# Substitutions in a nanobody against a Cucumis proteinase inhibitor

Our target was cysteine proteinase inhibitor 5-like, from Cucumis: MASDPVPGAGGYTPVKDPQSPHMKELAEWAVAEYNKKEGTHLRFVCILECESQIVEGVNYRFILKANDEKANEGNYEAIVWEKTWEDFKELVYFKQLLLSES

Our starting nanobody, numbered sequentially along its chain, was: QVQLVESGGGLVQPGGSLRLSCAASGFSFDDDDVIFIGWFRQAPGQGLEAVAAISADASYTYYADSVKGRFTISRDNSKNTLYLQMNSLRAEDTAVYYCAAEIHVPDDPSTIKIYWGQGTLVTVSS

The predicted pose of the binder on its target:
Amino acid sequence: MASDPVPGAGGYTPVKDPQSPHMKELAEWAVAEYNKKEGTHLRFVCILECESQIVEGVNYRFILKANDEKANEGNYEAIVWEKTWEDFKELVYFKQLLLSES
Amino acid sequence: QVQLVESGGGLVQPGGSLRLSCAASGFSFDDDDVIFIGWFRQAPGQGLEAVAAISADASYTYYADSVKGRFTISRDNSKNTLYLQMNSLRAEDTAVYYCAAEIHVPDDPSTIKIYWGQGTLVTVSS
Repeated sequence: MASDPVPGAGGYTPVKDPQSPHMKELAEWAVAEYNKKEGTHLRFVCILECESQIVEGVNYRFILKANDEKANEGNYEAIVWEKTWEDFKELVYFKQLLLSES
Repeated sequence: QVQLVESGGGLVQPGGSLRLSCAASGFSFDDDDVIFIGWFRQAPGQGLEAVAAISADASYTYYADSVKGRFTISRDNSKNTLYLQMNSLRAEDTAVYYCAAEIHVPDDPSTIKIYWGQGTLVTVSS
């Protein structure tokens, strides 16, 4: 049995307001950064889940929805490392979730 | 009304110990509005460094590599107080230490803000 990624496993806990302006800004930025890095053209749609983990700053883990160039909808996992006191962010992980392709 | 007040700084010899305290008001440490609570420091002429942090439910802690094994973050929810036990102190630990909390703003939970204490000076010198 594959271990489900449990919220809080390894320090992740649910964010109180996943749809806040700050969370949307980070999620949109994550998609844009992935596009820049990989040469893709995903269009951010919405956040499905958001969790945070304490590190030097915060890792925000998103499950988000985005459309590709052909309007195919997909679910993606993204992790953004943010240090708000430095106005710093970095995309540390981005991957399409195969089970959410339709 | 979120407020953080540090105490416990002072002058110590290298190898010595000190315990910092941070009394919080206007929120509870175990409130699900809390993202993290922790300690930062700023040495003279240096940028701000995160030292240690603890999640709202105390299930996770972070320590900077420079302090691992020497510093311990802890809290007492009945006193709404955060602690930093600093052992085996070194000259490079000299800094102003700040207590900080990143939380959802109580009156506007769509907004996240870091609240800071005033700082407490720790000097490690022979």

Every structure and binding effect here was computed, and none was tested at the bench.

## I to K at position 114

We began in the binder's CDR3, with lysine replacing an isoleucine that brushed the target's T84 and W85. With this substitution in place, the target was predicted to be engaged less well than by the starting design, which remained the current lead. The mutant had no reliable placement, so we could only infer that a charge was unwelcome beside the tryptophan ring.

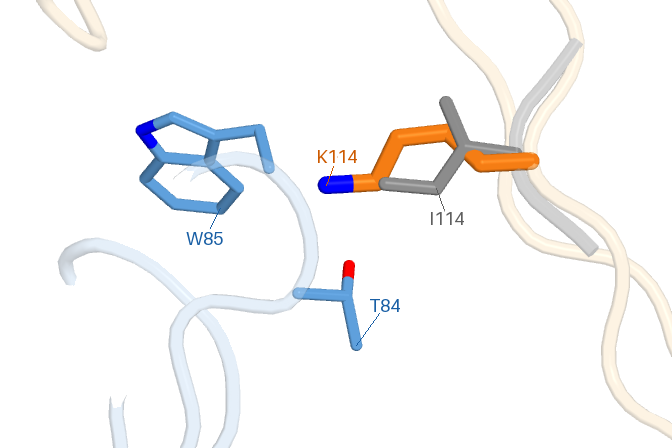
I to K at position 114, overlaid on the earlier pose, with the old side chain gray, the new one orange and target T84 and W85 blue. Only one of the repeated predictions is pictured each time, with dashes for its possible hydrogen bonds; the text counts only contacts that most of the models share.

## E to D at position 102, H to E at position 104, T to R at position 111

In the same loop, E102 grazed target V58, Y60 and T84, H104 rested against target K16, and T111 had no steady partner. Prediction placed this mutant about level with the current lead, and it was set aside.

Binder D102 hydrogen-bonded to target T84, while E104 and R111 made only glancing contact. Backbone hydrogen bonds appeared from binder D31 to target K16 and from binder S110 to target H22, but binder D33 lost its salt bridge to K16. Gains and losses may have cancelled.

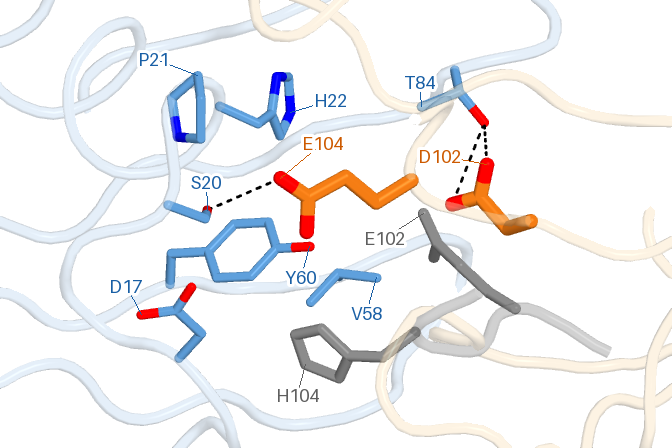
E to D at position 102 and H to E at position 104, with target S20, H22 and T84.

## S to G at position 110

This CDR3 serine leaned on the target's helical P21. The glycine mutant's affinity was estimated to be close to that of the current lead, which stayed. Glycine only skimmed target D17, S20 and P21, suggesting that the serine side chain had contributed little.

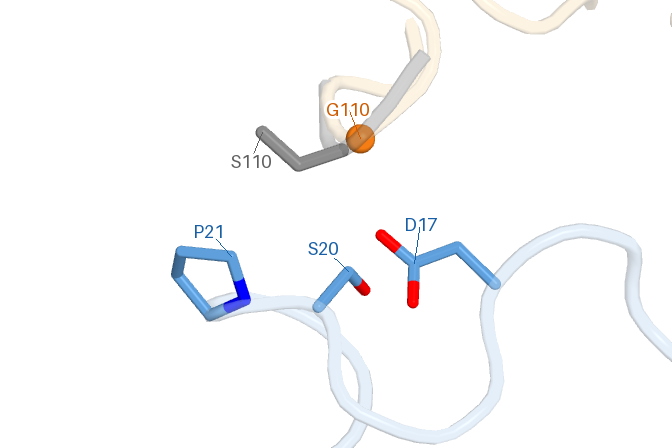
S to G at position 110, beside target D17, S20 and P21.

## Y to R at position 62

Over in CDR2, this tyrosine lay against target V55 and E56. Checked in silico, arginine looked like a downgrade. You might have expected a salt bridge to E56, but no dependable pose emerged. Perhaps the flat ring suited that loop better than a flexible, charged chain.

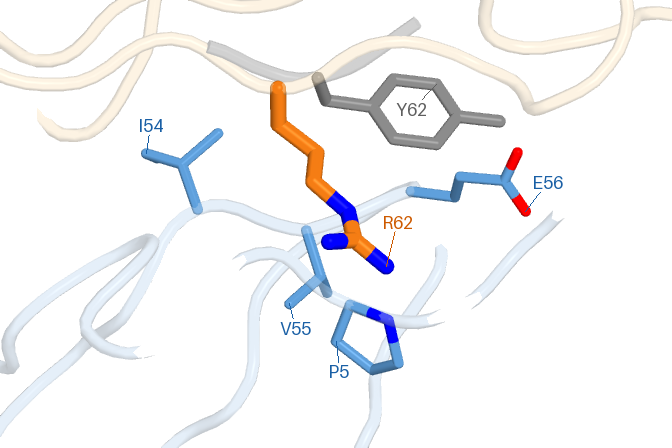
Y to R at position 62, with target I54, V55 and E56.

## I to H at position 35, A to V at position 53, Y to K at position 62

Binder I35 sat against target V58, A53 brushed target I54, and Y62 covered target V55 and E56. With all three replaced, modelled engagement was poorer than for the current lead. The pose was uncertain. Losing nonpolar cover over two valines could have hurt, though no single substitution could be blamed.

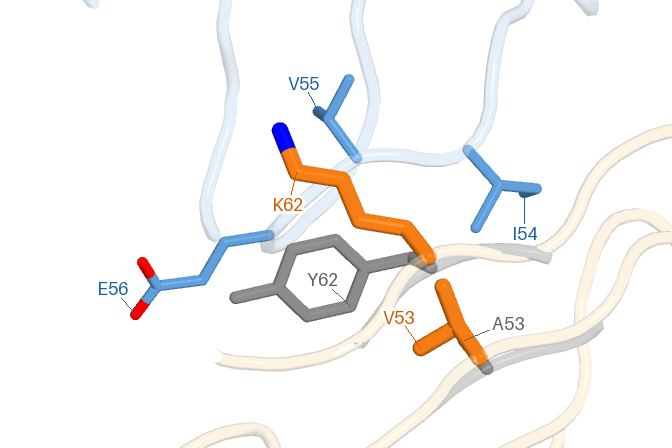
Y to K at position 62 and A to V at position 53, overlaid on the earlier pose beside target I54, V55 and E56.

## I to S at position 114

Here serine replaced the isoleucine that lightly touched target T84 and W85. The calculation put this mutant below the current lead, with no trustworthy pose. Since both a long charged residue and a small polar one had fared worse, the position seemed to need nonpolar bulk.

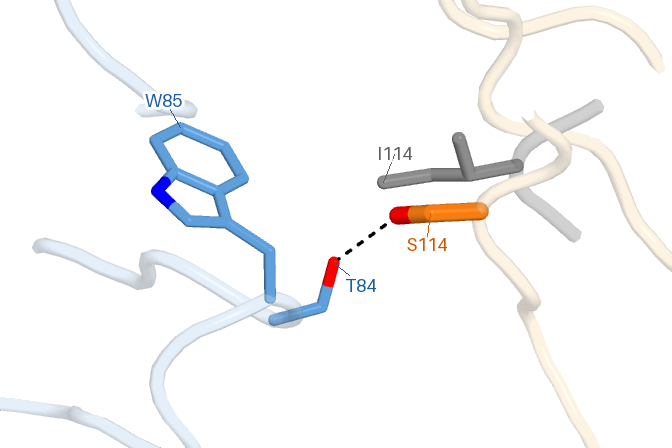
I to S at position 114, near target T84 and W85.

## I to L at position 35, F to I at position 36, Y to K at position 62

In CDR1, I35 and F36 both met target V58, and F36 also reached target I54. Binder Y62 lay on target V55 and E56. This mutant's estimated affinity was lower than the current lead's, and its contacts could not be assigned. Every mutant with a positive charge at position 62 had lost ground, although the reshaped CDR1 side chains might also have contributed.

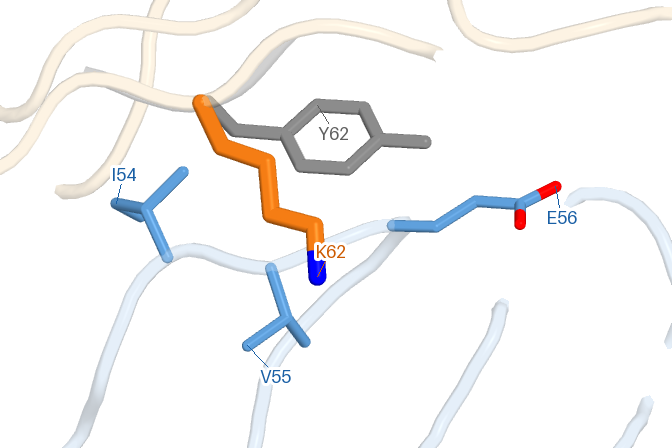
Y to K at position 62, overlaid on the earlier pose with target I54, V55 and E56.

## D to S at position 33

This CDR1 aspartate formed a salt bridge with target K16. In silico, the change to serine looked like a wash, and it was not kept. Serine hardly reached K16, so the bridge appeared dispensable, as ion pairs often are when water competes for both charges.

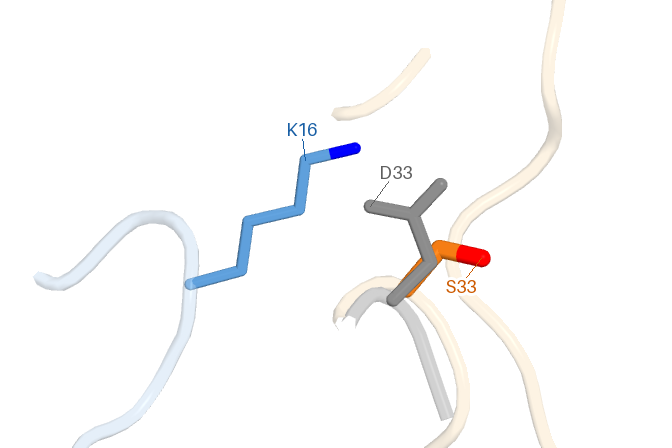
D to S at position 33, next to target K16.

## E to D at position 102, S to G at position 110, I to L at position 112

Back in CDR3, E102 skimmed target V58, Y60 and T84, while S110 and I112 rested on the target's helix at P21 and H22. With these substitutions, the target was predicted to be held less well than by the current lead. No convincing pose was available to explain why. The first two had been tolerated in other mutants, which left either the leucine or the combination under suspicion.

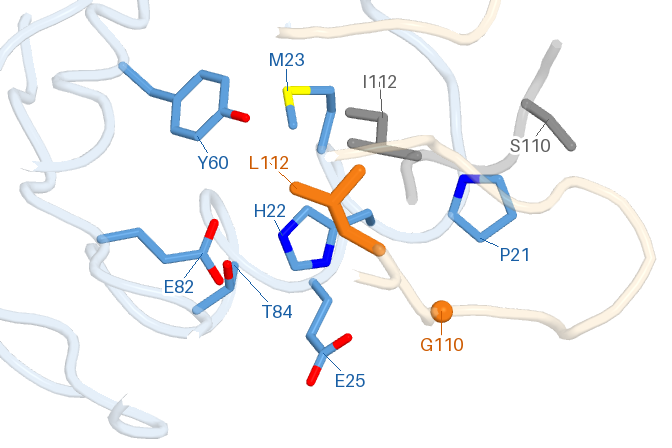
I to L at position 112 and S to G at position 110, with target P21, H22 and M23.

## Y to D at position 60

The binder's Y60, in CDR2, lay against G11 in a target loop. Prediction placed the aspartate mutant far above the current lead, and it took over that role.

D60 nestled against target I54 and hydrogen-bonded to its backbone. A short carboxylate is a good acceptor for a backbone NH, so it plausibly pinned CDR2 to that strand more precisely than the tyrosine's contact with a loop had allowed.

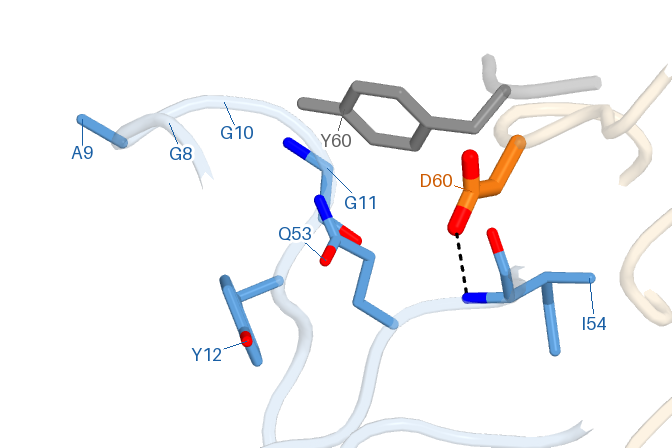
Y to D at position 60, with target G11, Q53 and I54.

## S to N at position 55

With D60 carried forward, asparagine replaced a CDR2 serine that just reached target I54. Affinity was estimated to be higher than the current lead's, so this substitution was kept too. N55 made fuller contact with I54, and binder Y62 now joined it there. The longer side chain probably improved the fit around that isoleucine.

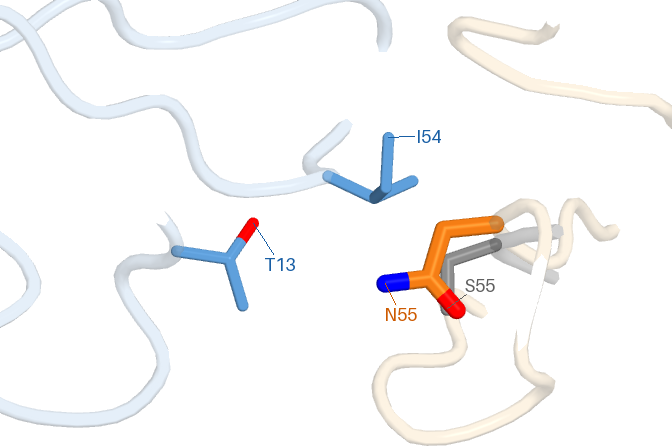
S to N at position 55, with target T13 and I54.

## H to F at position 104, V to T at position 105, S to G at position 110

In the current lead, H104 only grazed target K16, V105 had no steady partner, and S110 leaned on target P21. Checked computationally, this mutant looked like an upgrade, and all three substitutions went forward.

F104 settled against target V15, G110 made a backbone-to-backbone hydrogen bond with target H22, and T105 still lacked a partner. Binder D32 also gained a salt bridge to target K16, and binder I35 closed onto target V58. A hydrophobic ring on valine and a more pliable backbone were both reasonable explanations, but their shares could not be separated, and glycine alone had been neutral earlier.

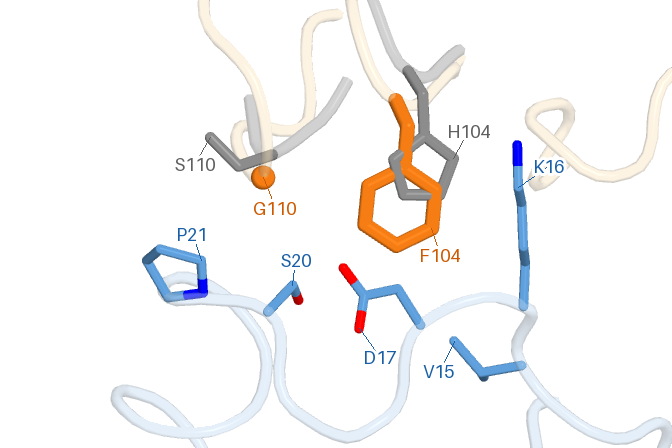
S to G at position 110 and H to F at position 104, with target V15, K16 and P21.

## I to L at position 112

Binder I112 rested on target H22. With leucine in place, modelled engagement was about as good as for the current lead, which was retained. Leucine kept the H22 contact and binder F104 gained one with target S20, while binder G110 lost its hydrogen bond and binder I114 eased off target W85. In this background, at least, leucine alone was tolerated.

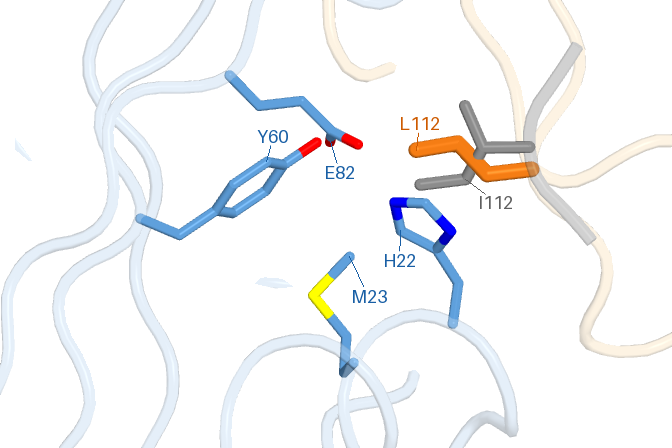
I to L at position 112, near target H22 and M23.

## I to K at position 114, in the updated background

By now, binder I114 sat against target W85. The calculation put the lysine mutant far below the current lead. K114 lay on target T84 instead, and the contact from binder I35 to target V58 vanished along with the G110 hydrogen bond. The previous mutant had lost the W85 contact without apparent cost, so the likelier problem was bringing a charge into a nonpolar patch.

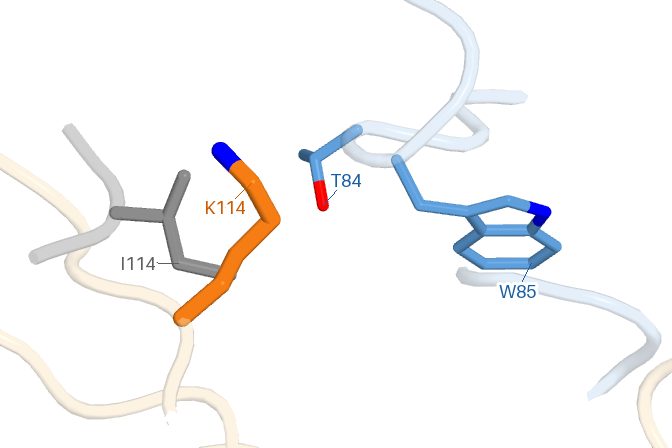
I to K at position 114, with target T84 and W85.

## P to S at position 109, I to L at position 112, I to K at position 114

Binder P109 had no steady contact, I112 met target H22, and I114 met target W85. This mutant's estimated affinity was far lower than the current lead's.

S109 skimmed target D17, S20 and P21, L112 stayed on H22, and K114 hydrogen-bonded to the backbone of target T84. Binder F36 reached target G57 and binder E102 no longer crowded the like-charged target E82, but the G110 bond was lost again. The favorable changes apparently could not offset the lysine, which had been very costly by itself.

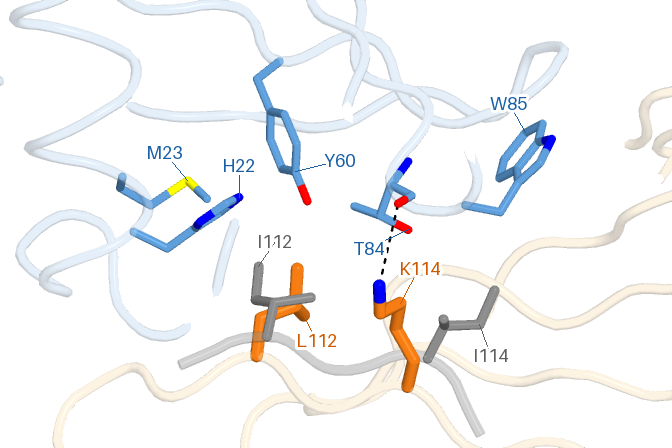
I to L at position 112 and I to K at position 114, with target H22, T84 and W85.

## I to V at position 112

Valine trimmed one carbon from the side chain resting on target H22. In silico it looked like an even trade, and the current lead stood. V112 still reached H22, although the G110 hydrogen bond and the contact from binder I114 to target W85 dropped away. The position seemed to accept several aliphatic shapes.

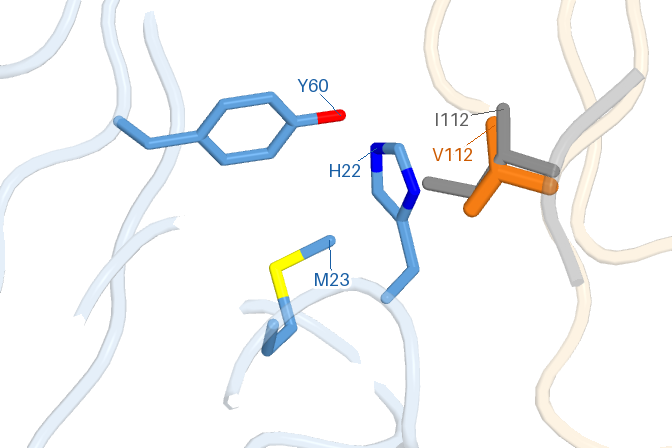
I to V at position 112, with target H22, M23 and Y60.

## What this target wanted

The best design carried N55, D60, F104, T105 and G110. It was predicted to bind far better than the start, with moderate confidence in its interface.

Its sequence was: QVQLVESGGGLVQPGGSLRLSCAASGFSFDDDDVIFIGWFRQAPGQGLEAVAAINADASDTYYADSVKGRFTISRDNSKNTLYLQMNSLRAEDTAVYYCAAEIFTPDDPGTIKIYWGQGTLVTVSS

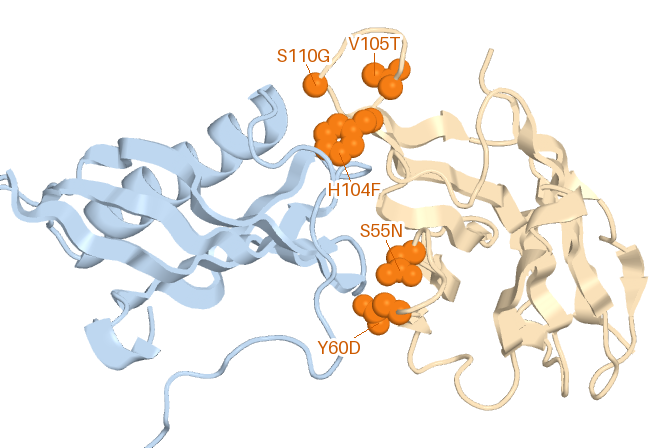
The whole final complex, with the target pale blue, the binder pale orange and side chains that differ from the start as orange spheres.

So what did the predictions favor? Above all, they favored a close fit around target I54, with binder D60 accepting a backbone hydrogen bond and N55 and Y62 alongside. Nonpolar binder residues covered much of the rest: I35 and F36 at target V58, F104 at target V15, and F40, A50, I114 and W116 around target W85, though those framework positions were never varied.

There was more latitude at the target's helix, where binder position 112 accepted isoleucine, leucine or valine, and at target K16, where the D33 salt bridge seemed optional. The things to avoid, by these predictions, were a positive side chain in place of binder Y62 and a polar or charged one at position 114, especially lysine.